Biochemist: The site on this Streptomyces acyl carrier protein is mostly helical and crowded with charge. Acidic E17, D24, E60 and E62 share it with basic R56 and R59 and the less polar L21 and Y61. How does a nanobody grip such a mixed surface, when water already suits the charged groups so well?

Structural biologist: We can ask that edit by edit, comparing each mutant with the parent, the best design up to that point. All the structures and outcomes here come from computer prediction, and none is a laboratory measurement.

Biochemist: The target sequence is: MSEITVTTGSQTLDKEELRLLVADILDLDPAEVTDEAHFVDDLDVDSLMALEIAVRLEREYEVKLAEPELASVTSLQSTHALLQDKLQEKA

The starting nanobody, numbered straight along its chain rather than by an antibody scheme, is: QVQLQESGGGLVQAGDSLRLSCAASGRTSSISTMGWFRQAPGKEREFVAGIKRFLGTTHYADFVKGRFTISRDNVKNTVYLQMNSLKPEDTAVYYCAAEAFDLSRGGGGLYDYWGQGTQVTVSS

Predicted structure:
């Protein structure tokens, strides 16, 4: 059995990757997910979609999002800022 | 729903370098991890290197010993395997593989998509 050596990679969050991830969950073109578009008000995100976003973020970025933090998951820009803070806390 | 296309394999001499490429297409935003495996004749397929798409974390099999480097180009949905200081024992078919996020399965675990492989032959 080969041993696997794990090297810690960059913790810097790529906003364009996050845009693609959100657009995929919402079944939208990435161009529609603008930095300031409000998920609920502008992009018609419902509660199932919001849960799906949160679950995917926790999985892909290996973070936990408490209920107060989920209040910041309202646009690409606010989500990016939240995740940057969470990733820096883990570092 | 994800297609993987490898390129860059070939015949080289011991000590040479090669760079393998793997381009992903289709529903690529579902991809969580991409990686490389290899299989020599008569041997089991073995992990070589992997990279997490969003965190960028890399991991390598011990036999790599710093000779190979995995990297990604987010714009092109492409991962690369830079193989330096190649040895005859690196001769194998190299496969690109991808793990996709799947909410219905409780999130990942196994590589779901595989390329057709590219032959790397290292002569002494």
């Amino acid at each position: 059995m080969s041993e696997i050596t794990v090297t810690t990679g960059s913790q810097t969050l790529d906003k364009e990757e996050l845009r693609l991830l959100v657009a995929d969950i919402l079944d939208l073109d990435p161009a529609e997910v603008t930095d300031e578009a409000h998920f609920v008000d502008d992009l018609d995100v419902d509660s199932l979609m919001a849960l799906e976003i949160a679950v995917r973020l926790e999985r892909e970025y290996e973070v936990k999002l408490a209920e107060p933090e989920l209040a910041s998951v309202t646009s690409l820009q606010s989500t990016h800022a939240l995740l940057q803070d969470k990733l820096q806390e883990k570092a | 729903q994800v297609q993987l296309q490898e390129s860059g394999g070939g015949l080289v001499q011991a000590g040479d370098s090669l760079r393998l490429s793997c381009a992903a297409s289709g529903r690529t935003s579902s991809i969580s991890t991409m990686g490389w495996f290899r299989q020599a004749p008569g041997k089991e397929r073995e992990f070589v290197a992997g990279i997490k798409r969003f965190l960028g974390t890399t991991h390598y099999a011990d036999f790599v010993k710093g000779r190979f480097t995995i990297s990604r180009d987010n714009v092109k949905n492409t991962v690369y395997l830079q193989m330096n200081s190649l040895k005859p024992e690196d001769t194998a078919v190299y496969y690109c593989a991808a793990e996709a996020f799947d909410l219905s399965r409780g999130g990942g675990g196994l590589y779901d998509y595989w390329g057709q492989g590219t032959q790397v032959t290292v002569s002494s």

Edits always refer to the binder. What does F101Y do in CDR3?

Structural biologist: F101 lies against target R56 and R59. With tyrosine there, predicted affinity is essentially unchanged, so the parent stays. Y101 rests on the same arginines. Either ring can lie along an arginine side chain, and the hydroxyl seems to add little.

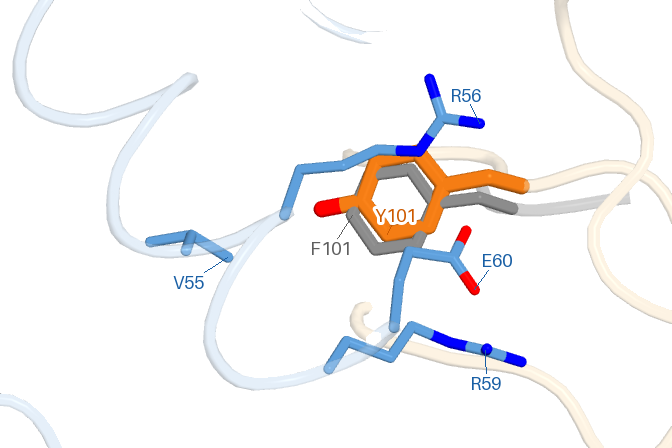
F101Y is shown beside target V55, R56, R59 and E60, with the old side chain gray, the new one orange and target residues blue. The close-ups each come from a single predicted structure, whose polar contacts are dashed; the text follows the consensus of the predictions, so the two can differ.

Biochemist: What about the pair G56M/F101Y?

Structural biologist: G56, in CDR2, only grazes target G9, while F101 has its arginine contacts. Predicted affinity increases, and this mutant becomes the parent. Y101 keeps the packing, but M56 finds no lasting partner. Elsewhere, binder L103 leaves target V55 and binder R53 comes near the like-charged target R56, neither an obvious benefit. Since F101Y alone is neutral, G56M probably makes the difference, by itself or with the tyrosine. The contacts don't explain how.

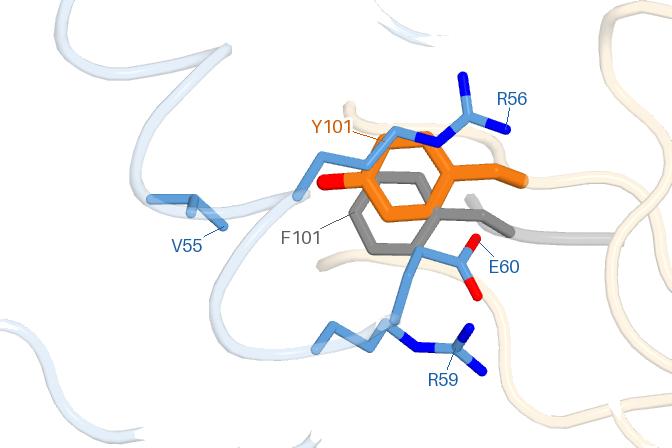
The F101Y edit of G56M/F101Y is shown with target V55, R56, R59 and E60.

Biochemist: What happens with S29R in CDR1?

Structural biologist: S29 sits against target D24 and hydrogen-bonds to it. The modelled interaction gets weaker, and the serine is kept. R29 still touches D24, but the hydrogen bond is gone and no salt bridge replaces it. Arginine may simply be too long to bring its charged tip to an acid so close by.

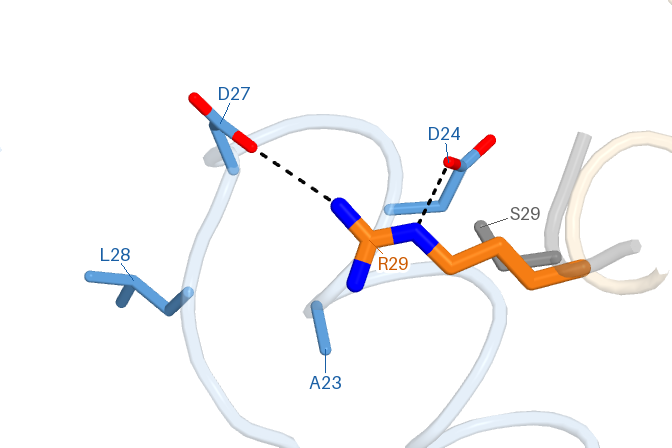
S29R is shown with target A23, D24, D27 and L28.

Biochemist: And the same substitution next door, S30R?

Structural biologist: S30 makes only glancing contact with target D24 and R56. Here predicted affinity rises, and R30 is carried forward. It forms a salt bridge with D24, which apparently outweighs both its closeness to target R56 and the loss of a bridge between binder E99 and target R59. Unlike position 29, this one seems to give arginine room to reach the acid without sacrificing a hydrogen bond.

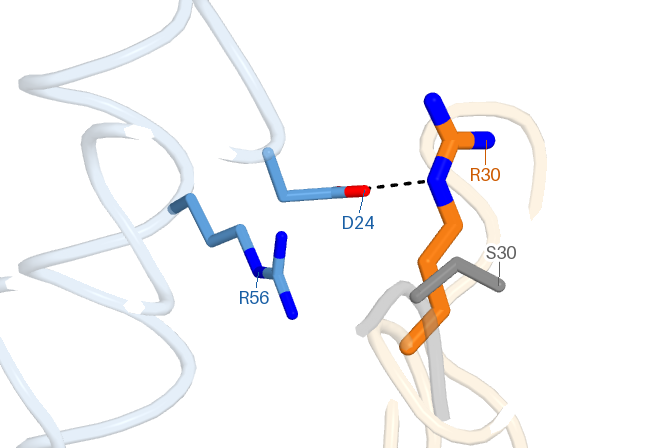
S30R is shown with target D24 and R56.

Biochemist: How does G107N fare in CDR3?

Structural biologist: G107 just brushes target R59. Predicted binding is about as strong as before, so the glycine stays. N107 does pack against R59 and hydrogen-bond to it, but an exposed hydrogen bond replaces one to water, and the net return may be small.

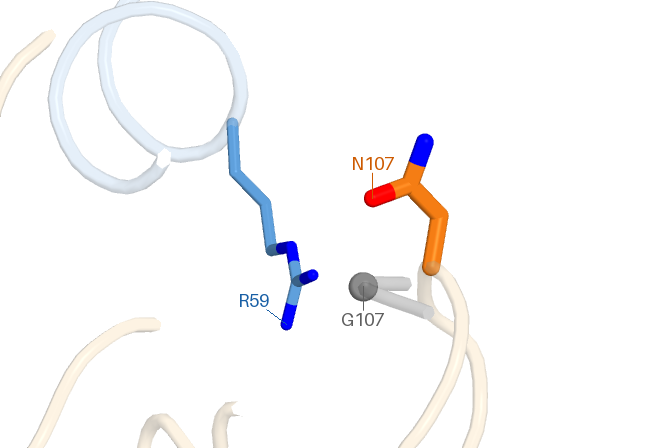
G107N is shown with target R59.

Biochemist: What does R27K do in CDR1?

Structural biologist: R27 pairs with target D24 in the starting design, but has no persistent contact in the current parent. The edit leaves predicted affinity much the same and is not adopted. K27 has no partner either, although the bridge from binder E99 to target R59 returns. Exchanging one unengaged positive side chain for another plausibly matters little.

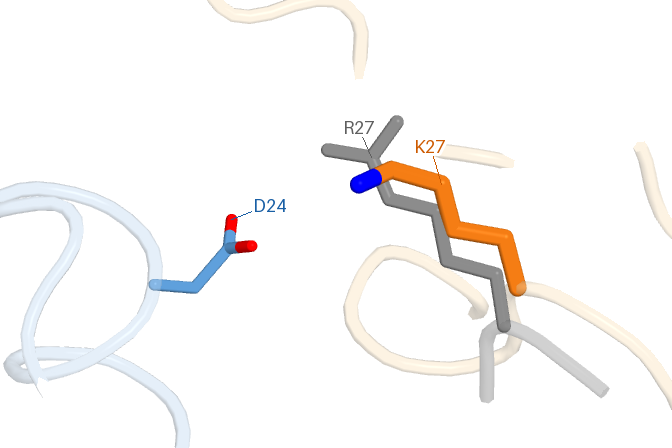
R27K is shown with target D24.

Biochemist: What about L55R in CDR2?

Structural biologist: L55 nestles against target Y61 and E62. Predicted affinity falls sharply, so the leucine remains. The mutant has no reliable docked arrangement from which to read contacts. An acid nearby might seem to invite arginine, but my inference is that this spot needs compact nonpolar packing and accommodates a long, charged group poorly.

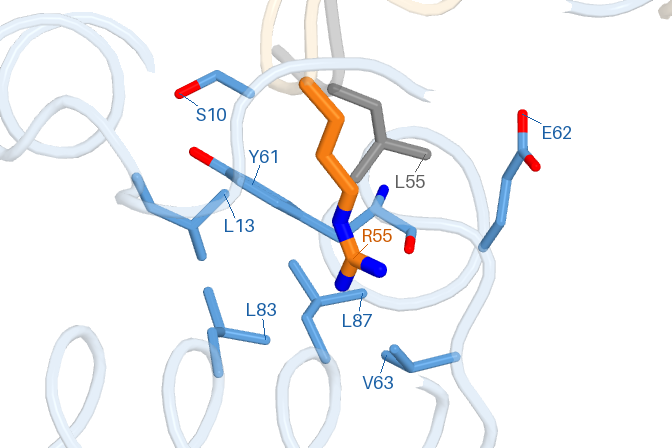
L55R is overlaid on the parent's pose, with target residues including L13, Y61, E62 and L87.

Biochemist: And D102S in CDR3?

Structural biologist: D102 hydrogen-bonds to target R59 through the binder's backbone. The modelled interaction holds steady, and the parent is retained. S102 makes the same bond, as one might expect of a contact that doesn't use the side chain.

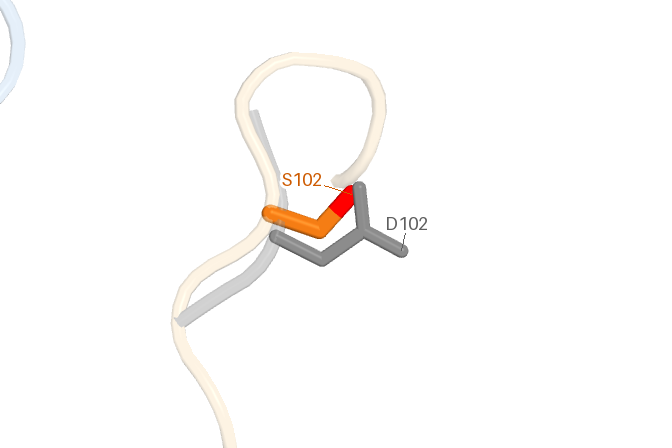
D102S is shown, with no target residue near enough to draw.

Biochemist: What comes of T33V in CDR1?

Structural biologist: T33 has no regular contact with the target. Predicted binding is stronger with valine, and this mutant is the new parent. V33 doesn't engage the target either, but other binder residues gain contacts relative to the previous parent: R53 packs against target E17, R72 forms a salt bridge with it, and N74 hydrogen-bonds to target D14. Replacing a hydroxyl with a methyl may settle the nearby loops, though that indirect effect is only an inference.

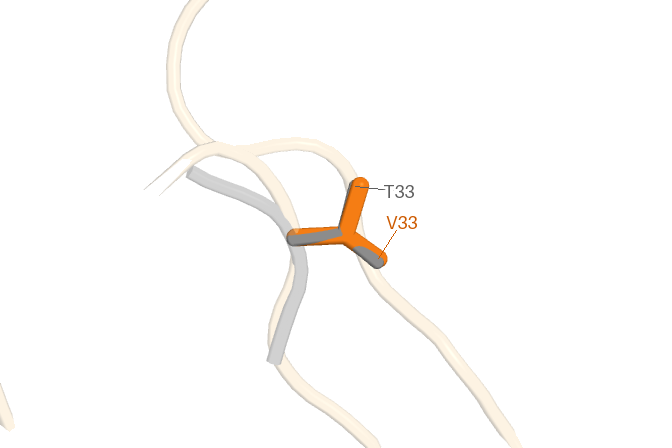
T33V is shown, with no target residue within drawing range.

Biochemist: What does H59Q do in CDR2?

Structural biologist: In this parent, H59 only skims target I4. There is no appreciable shift in predicted affinity, and the histidine stays. Q59 has no consistent contact, which suggests that the light touch on the target's N-terminal strand contributes little.

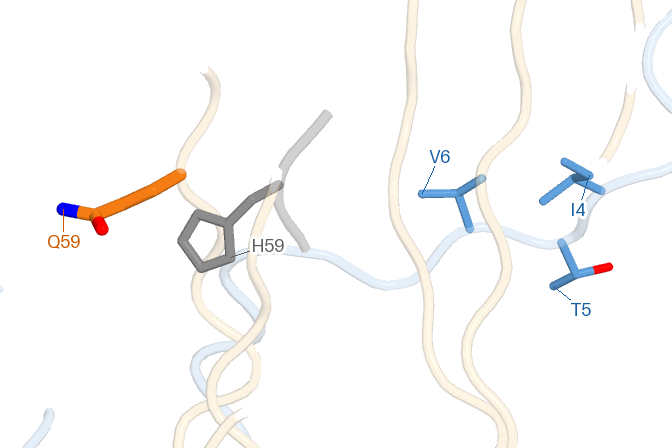
H59Q is shown with target I4, T5 and V6.

Biochemist: How about K52R, also in CDR2?

Structural biologist: K52 lies against target E62 and forms a salt bridge with it. Predicted affinity decreases, so lysine is kept. Yet R52 preserves both interactions and adds a hydrogen bond to the backbone of target R59. The contacts don't account for the loss, though the broader guanidinium group might fit less comfortably.

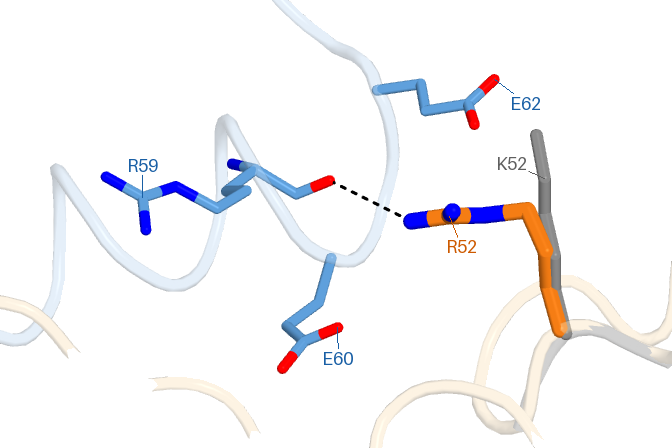
K52R is shown with target R59, E60 and E62.

Biochemist: What happens with E99W in CDR3?

Structural biologist: E99 has no stable target contact in this parent. The modelled interaction gets much weaker, and the edit is dropped. The prediction no longer settles on a convincing complex, so the cause is uncertain. A bulky indole at the base of CDR3 could disturb the loop or crowd the area near target R59.

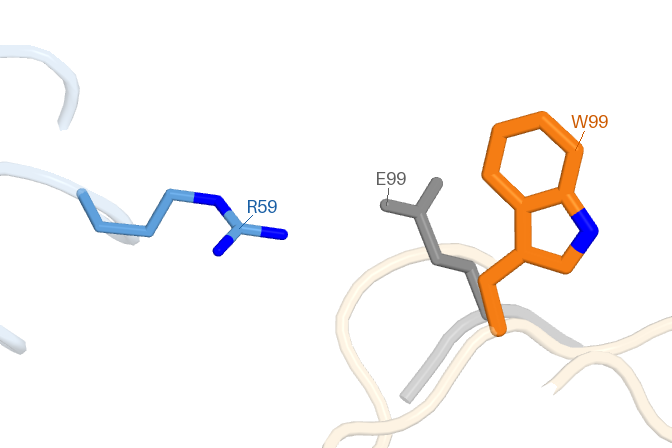
E99W is overlaid on the parent's pose, near target R59.

Biochemist: And F54Y in CDR2?

Structural biologist: F54 packs among target E17, L21, E60 and Y61. With tyrosine, predicted binding is weaker, and the parent stands. Y54 touches the same residues, but neighbouring binder R53 loses its packing on target E17 and moves away from target R56. The hydroxyl may be awkward to accommodate among those side chains, shifting the loop.

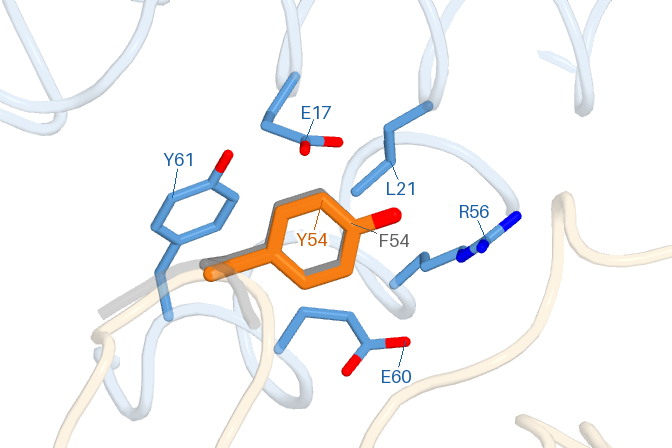
F54Y is shown with target E17, L21, R56, E60 and Y61.

Biochemist: What does F54G give?

Structural biologist: This removes the ring that sits between target L21, Y61 and the glutamates. Predicted affinity drops steeply, and F54 stays. No dependable binding pose emerges. Glycine would leave that space empty and also make the loop more flexible.

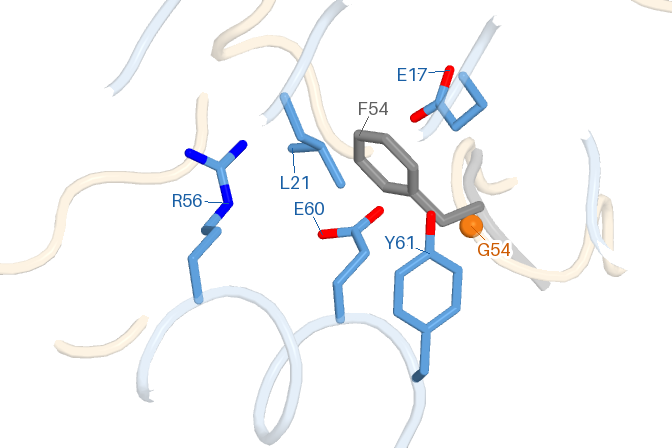
F54G is shown with target E17, L21, R56, E60 and Y61.

Biochemist: And F54Q?

Structural biologist: Glutamine replaces the same ring, with its packing on target E17, L21, E60 and Y61. Predicted binding is far weaker, so the parent is unchanged. Again the complex cannot be placed with confidence. Glutamine restores some bulk compared with glycine, but a flexible polar amide is probably a poor substitute for a flat nonpolar face.

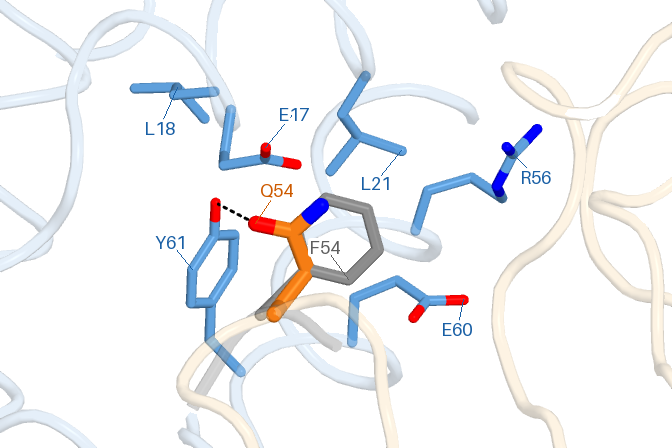
F54Q is shown with target E17, L18, L21, R56, E60 and Y61.

Biochemist: What about F54V/Y101A?

Structural biologist: F54 occupies the patch around target L21 and Y61, while Y101 rests on target R56 and R59. Together the edits bring a large decrease in predicted affinity, and neither is kept. The binding geometry is too uncertain to describe. Both replacements shed aromatic surface, but this mutant cannot tell us how much of the loss belongs to each.

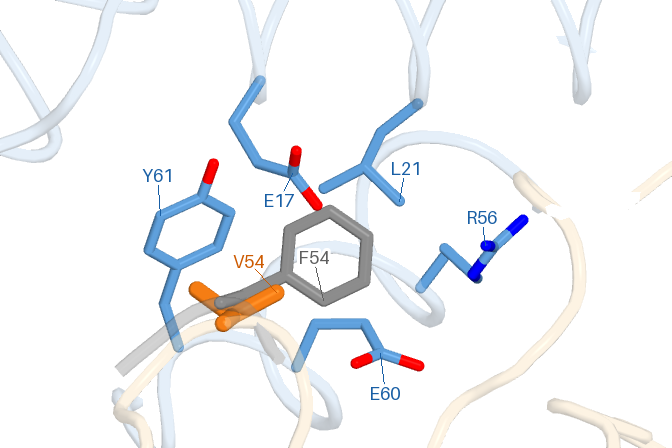
The F54V edit of F54V/Y101A is shown with target E17, L21, R56, E60 and Y61.

Biochemist: How does Y101L fare?

Structural biologist: It replaces the ring lying against target R56 and R59. The modelled interaction becomes far weaker, so tyrosine stays. There is no trustworthy pose for this mutant. Since phenylalanine and tyrosine perform alike here, being hydrophobic seems insufficient. The arginines probably favor an aromatic face, which offers flat packing and cation–π attraction.

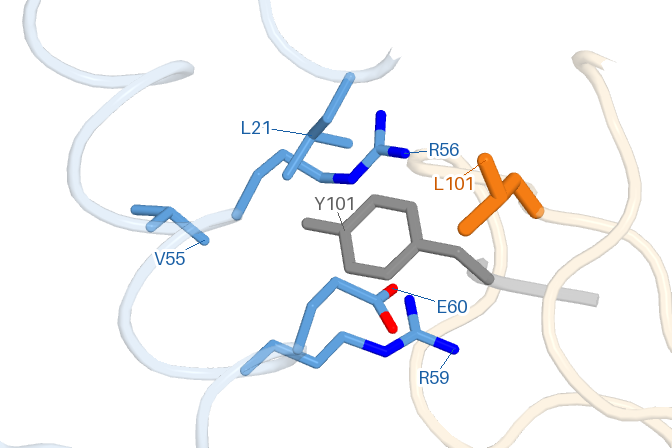
Y101L is shown with target L21, V55, R56, R59 and E60.

Biochemist: Which design comes out best overall?

Structural biologist: The one carrying S30R/T33V/G56M/F101Y. Its predicted binding is much stronger than the starting design's, and its interface is modelled with confidence. Its sequence is: QVQLQESGGGLVQAGDSLRLSCAASGRTSRISVMGWFRQAPGKEREFVAGIKRFLMTTHYADFVKGRFTISRDNVKNTVYLQMNSLKPEDTAVYYCAAEAYDLSRGGGGLYDYWGQGTQVTVSS

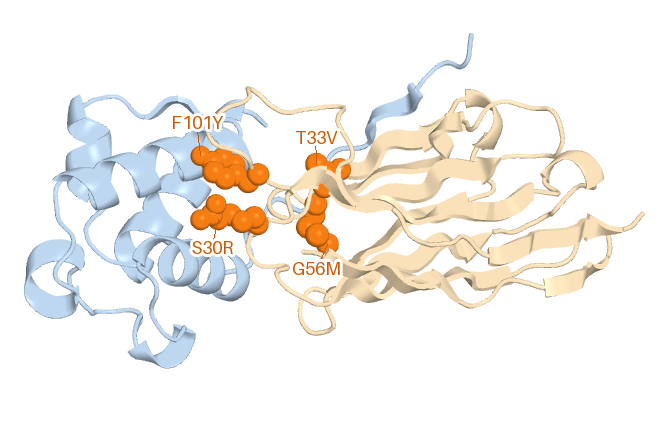
The final complex is shown with the target pale blue, the binder pale orange and the side chains that differ from the start as orange spheres.

Biochemist: So what does this target want from a binder?

Structural biologist: The predictions favor a nonpolar core with well-placed polar partners around it. On the binder, that means phenylalanine at 54 against target L21 and Y61, leucine at 55 against target Y61, E62 and L87, and an aromatic ring at 101 against target R56 and R59.

Among the target's acids, D24 is best served by binder S29 and R30, and E62 by binder K52. Binder R53 and R72 also pair with target E17, and binder S32 and N74 hydrogen-bond to target E60 and D14 respectively, though no edit tests these. Binder V33 and, alongside Y101, M56 are favored despite making no steady contact.

The predictions argue against smaller or more polar side chains at binder position 54, leucine at 101, tryptophan at 99, and arginine at 29, 52 or 55. On this acid-rich site, added positive charge appears to pay only where it can reach a partner without displacing useful packing or a hydrogen bond.